Researcher: The target is a DUF4298 domain-containing protein: MQTNTSTAERLHALAELYEQGQASDLMNRTLDKLLHHEAEQSQAQLNQLEADLAEFEHQYNLSSTEFYRQYQAGQMGDDMDYVEWASLVRMADNLKKRLRLLSGEASE

The starting nanobody, numbered sequentially along its chain, is: QLQLVESGGGLVQAGGSMRLSCAASGTIYTYTVGWHRQAPGKQRELVAKIFDEAEYYDDSVKGRFTISRDNTKNTVYLQMNSLKVEDTAVYYCAAYRRAKKEWDYWGQGTQVTVSS

Computed backbone of the complex, before any changes:
């Protein structure tokens, strides 16, 4: 493996080894542990963000789904809370997409 | 436990610039991170805070100070331009999660001294 090759290129090469039936048992076990660890990390972060979202929903008596729809329509104003709430919504969505990728589910 | 370590403080002449850094021991992605300052005999005051792309600045520093973050380095920066003698203080990095709304984690502080 070339030391100057990007990580993405190295992962592509690894995928080619799997396609050619050349993956070792060590490779399988190591990848499984890595993906599990990354998923656990992302799930913990998502749990934290969901707690933060729940606090905004309670404070404003409004679901995050409906808040975000109104926010994107320009109906919520410029309060710092709304900017932070919108950021949490986007961050949680990104973590959900990341978890789907790490679990091997199709991204839709 | 998140640990915060400030660096970059020191002595600077009025009108000068300085950048403070706050290195975190772990991911800061889900935290609000802010800079506070405390001048001798005064109460600690919030100077700036950042969460994702949302930034807040105290009126006394708007247009002069810029807060930014690098999540890959778990570091938050405070760029201080057009420094004034009244900016002299110990500057503290602090962090909290939105669910608690309390500054739960604090650094030990870094001294910034602005001389005339």
């Amino acid at each position: 493996m070339q030391t100057n090759t990007s990580t993405a290129e190295r992962l592509h090469a690894l995928a080619e080894l799997y396609e050619q039936g050349q993956a070792s048992d060590l490779m399988n076990r190591t990848l499984d542990k890595l993906l599990h660890h990354e998923a656990e990390q992302s799930q913990a972060q998502l749990n934290q963000l969901e707690a933060d979202l729940a606090e905004f929903e309670h404070q404003y008596n409004l679901s995050s789904t409906e808040f975000y729809r109104q926010y994107q329509a320009g109906q919520m104003g410029d309060d710092m809370d709304y900017v932070e709430w919108a950021s949490l919504v986007r961050m949680a969505d990104n973590l959900k997409k990341r978890l789907r990728l790490l679990s091997g589910e199709a991204s839709e | 436990q998140l640990q915060l370590v400030e660096s970059g403080g020191g002595l600077v002449q009025a009108g000068g610039s300085m950048r403070l850094s706050c290195a975190a021991s772990g991911t800061i992605y889900t935290y609000t991170v802010g800079w506070h300052r405390q001048a001798p005999g005064k109460q600690r005051e919030l100077v700036a805070k950042i969460f994702d792309e949302a930034e807040y600045y105290d009126d006394s520093v708007k247009g002069r100070f810029t807060i930014s973050r690098d999540n890959t380095k778990n570091t938050v920066y405070l760029q201080m331009n057009s420094l004034k003698v009244e900016d002299t203080a110990v500057y503290y990095c602090a962090a909290y999660r939105r669910a608690k709304k309390e500054w739960d984690y604090w650094g030990q502080g870094t001294q910034v001294t602005v001389s005339s």

Modeller: All structures and outcomes here come from comparing computed predictions, not from measurements.

Researcher: Is the first step, Y29W/F51L, likely to hurt the interaction?

Modeller: No, it is predicted to help, and this variant becomes the parent. In CDR1, the larger Trp29 keeps the tyrosine's contacts with target Met91 and Leu95 and also reaches Gln45. In CDR2, Leu51 still lies against target Leu88 and Met91 but trades Ser87 for Glu84. Both side chains suit this largely hydrophobic helical patch, and either could account for the gain.

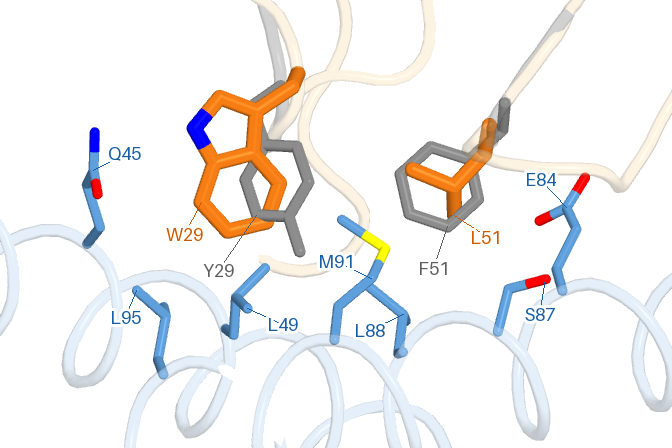
Y29W/F51L near target Gln45, Leu88, Met91 and Leu95, with old side chains gray, new ones orange and target residues blue. The close-ups each come from a single predicted structure, whose polar contacts are dashed; the text counts only contacts that most of the models share.

Researcher: Would L51Y/R98S hold the target more firmly?

Modeller: No, far less firmly in the prediction, which cannot place the binder reliably. Tyrosine may crowd the site that Leu51 fills, while serine is too short and uncharged to reproduce binder Arg98's salt bridge to target Asp81.

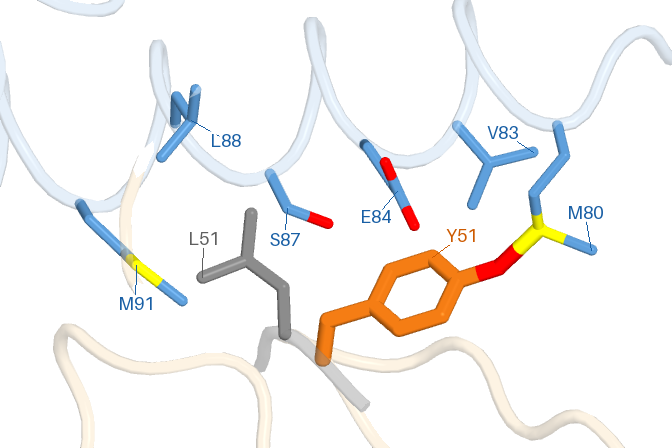
L51Y beside target Glu84, Ser87, Leu88 and Met91.

Researcher: Should T30K/L51I count as a downgrade from the parent?

Modeller: Yes, a large predicted downgrade, with no dependable binding arrangement. Binder Thr30 normally nestles against target Gln45 and Leu49, where a long, charged lysine may not fit. Isoleucine keeps position 51 hydrophobic but branches nearer the backbone, which could also spoil the fit.

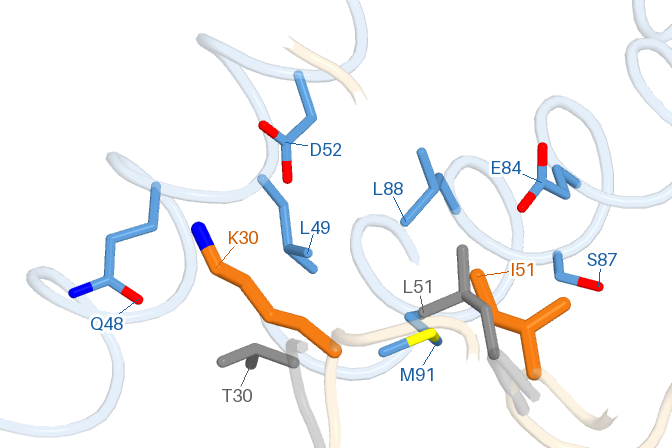
T30K/L51I with target Gln48, Leu49, Leu88 and Met91.

Researcher: How is binding affected by W29Q/Y56V?

Modeller: Negatively, the prediction says. Where Trp29 covers target Gln45, Met91 and Leu95, glutamine only grazes Met91. Binder position 56 meets target Met80 as either tyrosine or valine, so losing the broad aromatic surface at 29 seems the likelier cause.

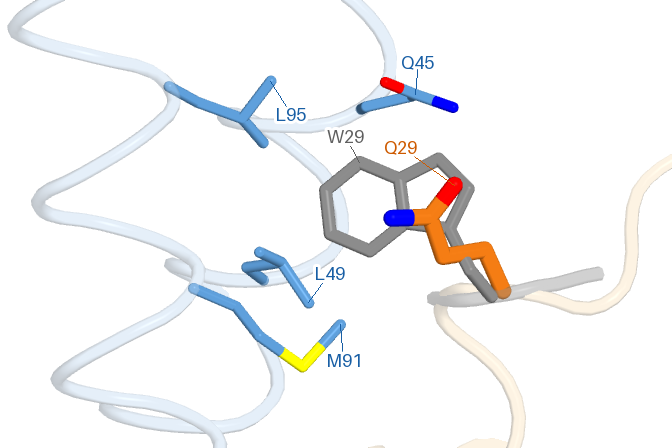
W29Q beside target Gln45, Leu49, Met91 and Leu95.

Researcher: Is A99H/K101R likely to harm the interaction?

Modeller: Yes, it is expected to. His99 adds a hydrogen bond to target Asp52, and Arg101 preserves the salt bridge to target Glu55, though not the packing. Elsewhere, binder Leu51 and Tyr56 lose touch with target Glu84 and Met80 respectively. Those losses may outweigh the added bond.

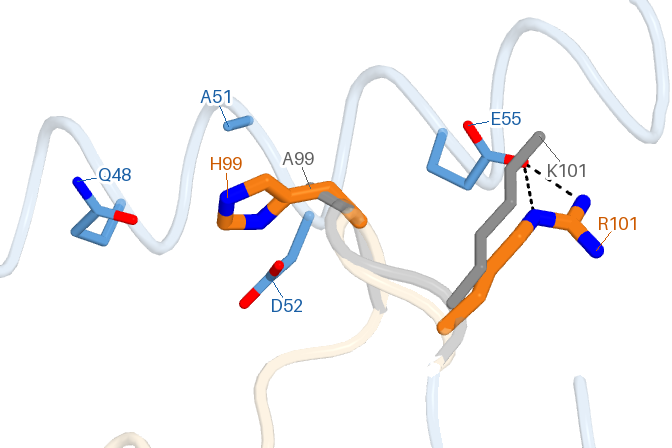
A99H/K101R with target Gln48, Ala51, Asp52 and Glu55.

Researcher: With E55F/R97G, would the binder grip more tightly?

Modeller: No, the predicted grip is much weaker, and the binder's placement becomes uncertain. Its own Glu55 has no stable contact to lose. Its Arg97, however, forms a salt bridge with target Asp52 and a hydrogen bond to the backbone of target Gln48, so glycine probably removes an anchor.

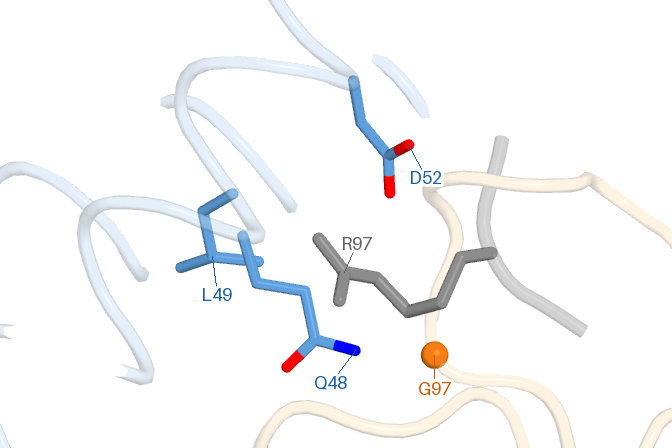
R97G beside target Gln48, Leu49 and Asp52.

Researcher: Is Y56D/R98G a downgrade?

Modeller: No, it is computed as essentially a lateral move, so the parent stays. Gly98 gives up the arginine's links to target Gln59 and Asp81, but binder Ala99 shifts from target Ala51 and Asp52 onto Glu55 and Phe56, which may compensate. Asp56 still meets target Met80, as the tyrosine does.

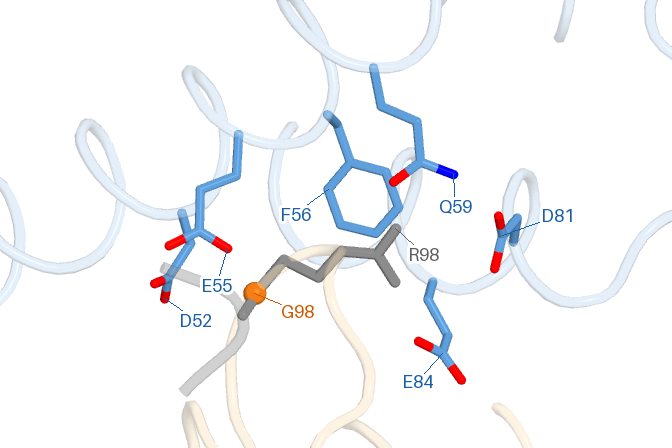
R98G among target Asp52, Glu55, Phe56, Gln59 and Asp81.

Researcher: What does Y31D/E55L do to binding?

Modeller: It weakens predicted binding. Neither original residue holds a lasting contact, and Asp31 and Leu55 merely brush target Gln48 and Met80 respectively. Binder Tyr56 comes off target Met80, while binder Thr30 gains target Met91. These small exchanges do not clearly explain the decline.

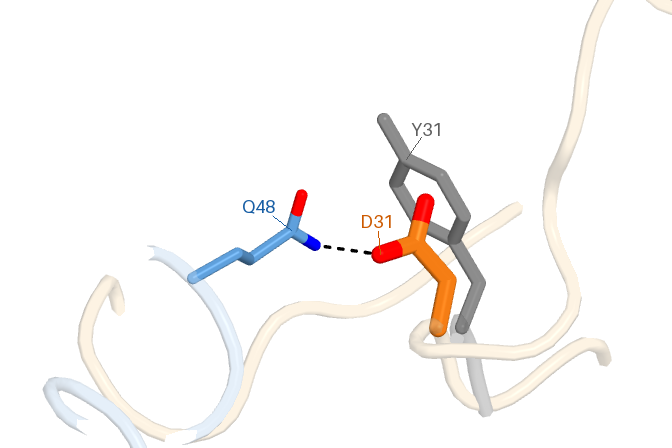
Y31D next to target Gln48.

Researcher: Would you expect E55I/R98G to hurt?

Modeller: No, I expect it to help, and it becomes the new parent. Gly98 again sheds the arginine's contacts, and binder Ala99 settles against target Glu55 and Phe56, bonding to that glutamate through its backbone. Binder Ile55 just skims target Met80, which the old glutamate does not steadily contact. Since R98G only breaks even alongside Y56D, the accompanying mutation seems to matter, though so light a contact hardly explains why.

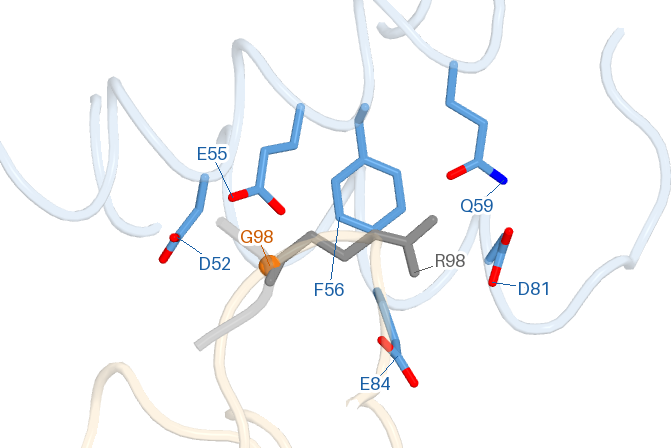
R98G with target Asp52, Glu55, Phe56, Asp81 and Glu84.

Researcher: Would L51K/R97S give a firmer hold?

Modeller: No, the modelled hold is far looser, and no trustworthy complex emerges. Lysine brings a charge to where Leu51 meets hydrophobic target Leu88 and Met91, and serine cannot replace Arg97's salt bridge to target Asp52. Either could be enough.

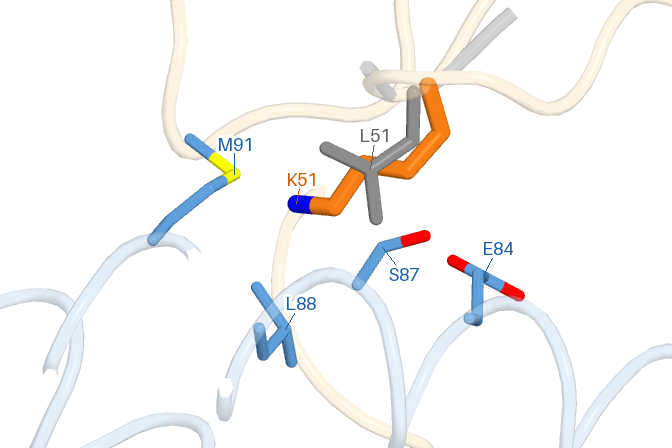
L51K beside target Glu84, Ser87, Leu88 and Met91.

Researcher: Should we regard A54P/Y96A as a downgrade?

Modeller: Yes, a severe one in the prediction. Ala96 loses the tyrosine's hydrogen bond to target Glu84. The binder also shifts, so position 54, previously on target Val83 and Glu84, now meets Tyr71, Val83, Ala86 and Ser87. Binder Arg97 loses its bond to target Gln48 too. Proline's rigid backbone, the missing tyrosine or both may pull the loops out of place.

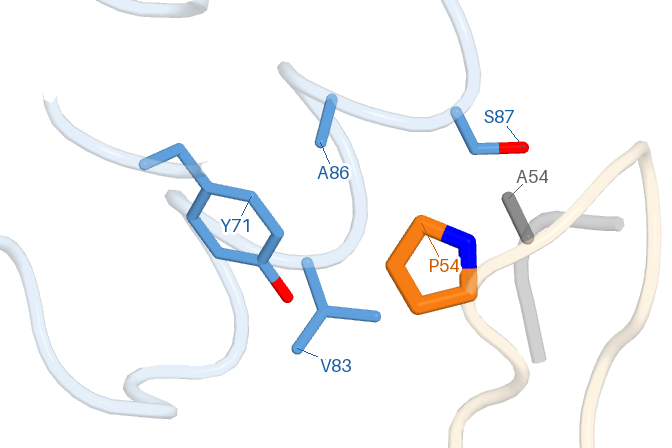
A54P near target Tyr71, Val83, Ala86 and Ser87, with the old binder laid onto the new pose.

Researcher: How does binding respond to L51H/A54V?

Modeller: Very poorly, according to the prediction, which finds no convincing placement. Histidine puts a polar ring where leucine fits against target Leu88 and Met91. Branched valine might also crowd the spot Ala54 occupies by target Val83 and Glu84, but the effects cannot be separated.

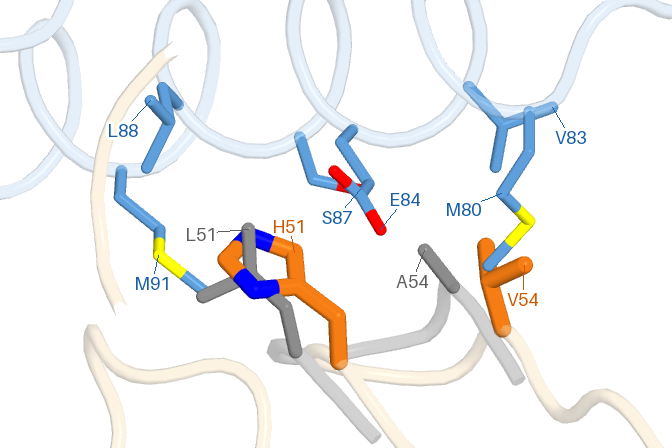
L51H/A54V with target Val83, Glu84, Leu88 and Met91.

Researcher: Is G98A/K101P likely to damage the interaction?

Modeller: Yes, the predicted damage is large. Pro101 removes the lysine's salt bridge to target Asp81. Position 98 goes from grazing target Asp52, Glu55 and Phe56 to resting on Leu88, and binder Ala99 loses its backbone bond to target Glu55. Both mutations restrict the backbone, so CDR3 probably takes a less suitable shape, despite gaining polar contacts elsewhere.

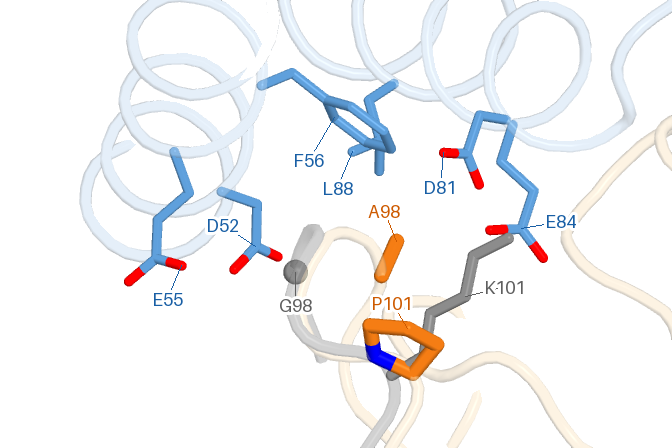
G98A/K101P among target Glu55, Phe56, Asp81 and Leu88.

Researcher: Would the binder hold on better with T32A/L51I?

Modeller: No, it is predicted to hold far less well, with no reliable pose. Binder Thr32 only brushes target Glu84, whereas Leu51 sits among target Glu84, Ser87, Leu88 and Met91. This second collapse with isoleucine suggests that shape matters at 51 as well as hydrophobicity, though neither step isolates it.

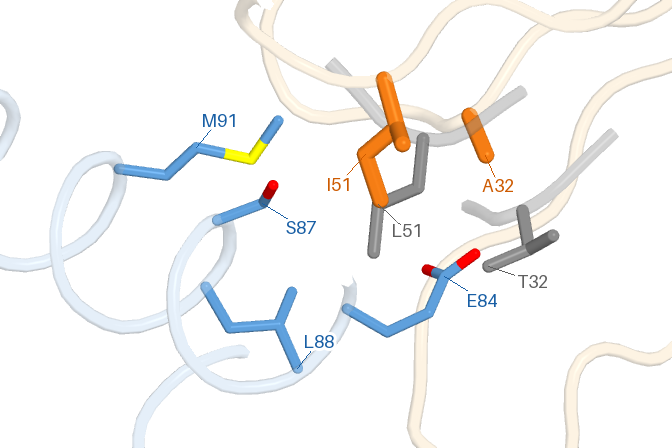
T32A/L51I beside target Glu84, Ser87, Leu88 and Met91.

Researcher: Does W29M/D52I rank below the parent?

Modeller: No, they are predicted to be about level, and the parent is kept. Met29 retains target Gln45 and Met91 but loses Leu49 and Leu95. Replacing the binder's Asp52 with isoleucine extends its contact from target Met91 to Ser87 and Leu88, while binder Leu51 loses target Ser87 and Met91. The gains and losses plausibly cancel.

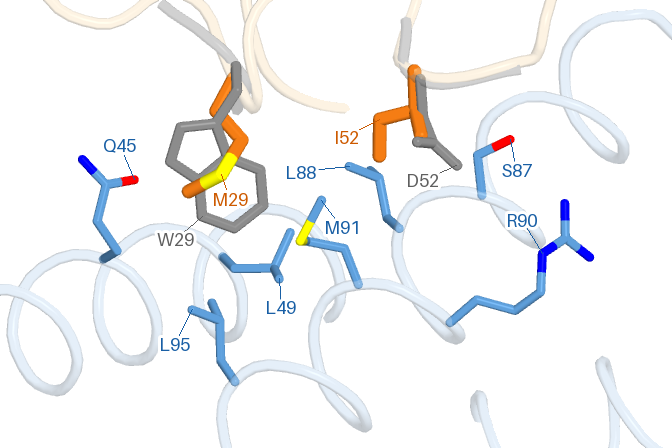
W29M/D52I with target Gln45, Ser87, Leu88, Met91 and Leu95.

Researcher: How is binding affected by W29Y/A54M?

Modeller: Positively, as modelled, and this variant takes over as the parent. Met54 keeps alanine's contacts with target Val83 and Glu84, and its long, flexible side chain also reaches Met80. Tyr29 covers less than tryptophan but retains target Met91 and Leu95, while binder Thr27 and Thr30 gain hydrogen bonds to target Gln45 and Gln48 respectively. The benefit could come from either loop.

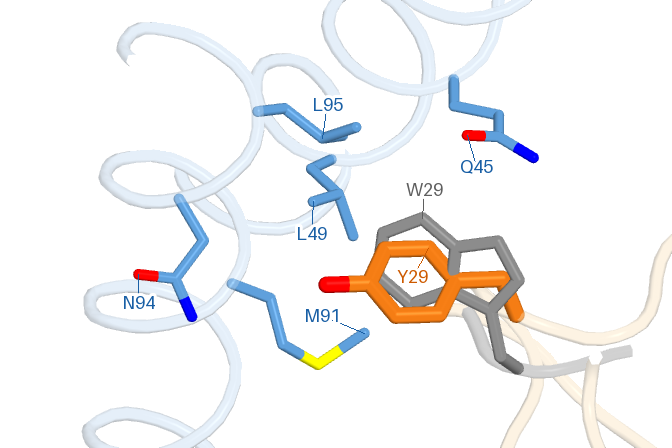
W29Y beside target Gln45, Leu49, Met91 and Leu95.

Researcher: Is T30S/G98K likely to hurt?

Modeller: Yes, it is predicted to. Ser30 keeps the hydrogen bond to target Gln48 but, lacking threonine's methyl group, no longer lies against Gln45 and Leu49. Lys98 makes fuller contact than glycine with target Asp52, Glu55 and Phe56, and bonds to Gln59. Yet binder Ala99 moves its backbone bond back to target Asp52, and binder Thr32 and Tyr96 lose contacts with target Glu84. Filling one position may cost its neighbours their fit.

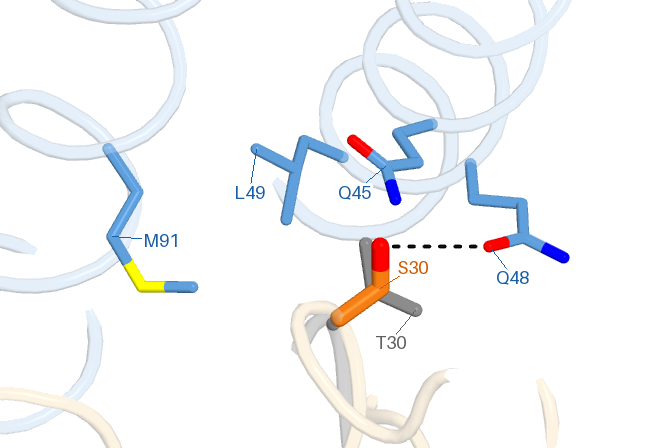
T30S with target Gln45, Gln48, Leu49 and Met91.

Researcher: Would L51Y/R97N attach more firmly?

Modeller: No, much less firmly by prediction, and its position on the target is unresolved. Tyrosine may again be too bulky for Leu51's place by target Leu88 and Met91. Asparagine has neither the reach nor the charge for Arg97's salt bridge to target Asp52.

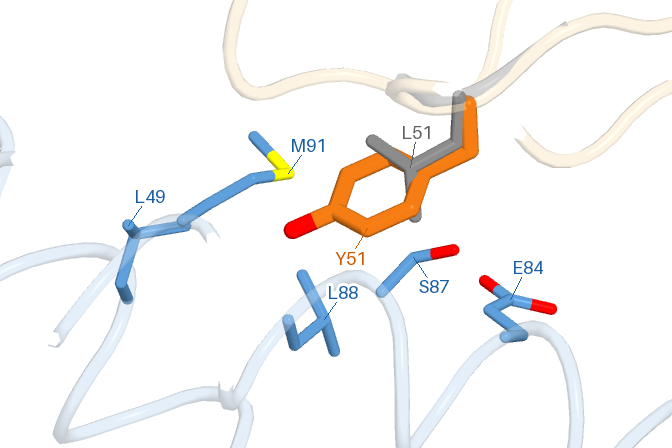
L51Y near target Glu84, Ser87, Leu88 and Met91, with the variant laid onto the earlier design's pose.

Researcher: Should M54A/A99P be considered a downgrade?

Modeller: Yes, a predicted downgrade. Ala54 no longer reaches target Met80. Pro99 still rests on target Glu55 and Phe56, but proline has no backbone amide hydrogen, and the bond to that glutamate disappears. Binder Thr32, Tyr96 and Lys101 also lose contacts with target Glu84. Both mutations may contribute.

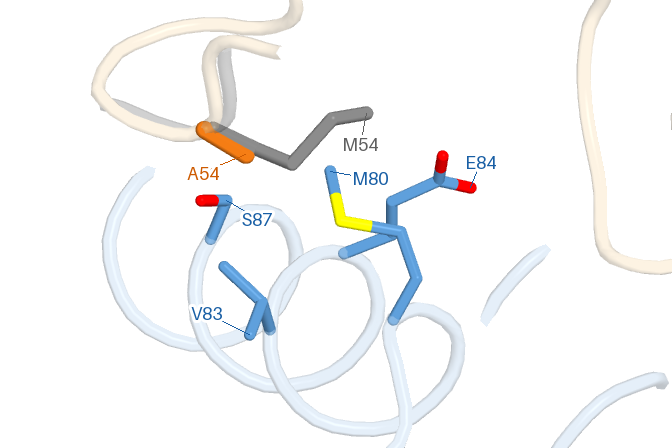
M54A beside target Met80, Val83, Glu84 and Ser87.

Researcher: Which design ranks best overall?

Modeller: The one from the W29Y/A54M step, which differs from the start by F51L/A54M/E55I/R98G. Its predicted binding is far better than the start's, with moderate confidence in the interface.

Its sequence is: QLQLVESGGGLVQAGGSMRLSCAASGTIYTYTVGWHRQAPGKQRELVAKILDEMIYYDDSVKGRFTISRDNTKNTVYLQMNSLKVEDTAVYYCAAYRGAKKEWDYWGQGTQVTVSS

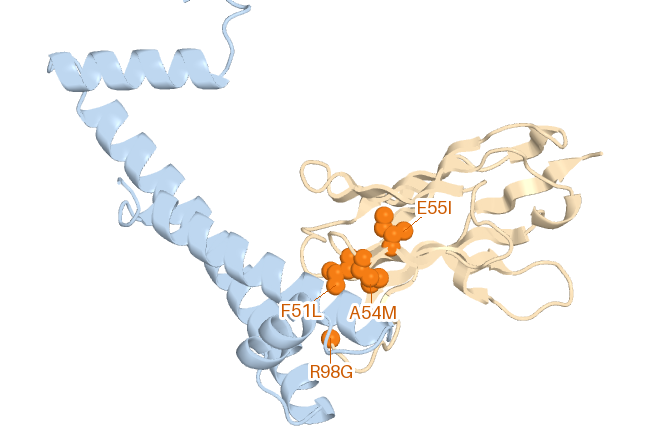
The whole final complex, with the target pale blue, the binder pale orange and the side chains that differ from the start as orange spheres.

Researcher: So what does this target want from a binder?

Modeller: The predictions favor well-fitted hydrophobic side chains along its helices: an aromatic at binder position 29 over target Met91 and Leu95, leucine at 51 against target Leu88 and Met91, and methionine at 54 reaching target Met80. Binder Thr30 adds compact packing and a hydrogen bond to target Gln48.

For the acidic surface, they favor positive charges and hydrogen bond donors. Binder Arg97 pairs with target Asp52, binder Lys101 with target Asp81 and Glu84, and binder Thr32 and Tyr96 bond to target Glu84. Glycine at 98, favored together with isoleucine at 55, appears to let the backbone of binder Ala99 bond to target Glu55.

The predictions disfavor variants that replace binder Arg97, swap Leu51 for tyrosine, histidine, lysine or even isoleucine, put glutamine at 29, or introduce proline at 54, 99 or 101. Because every step pairs two mutations, each single-position preference remains an inference.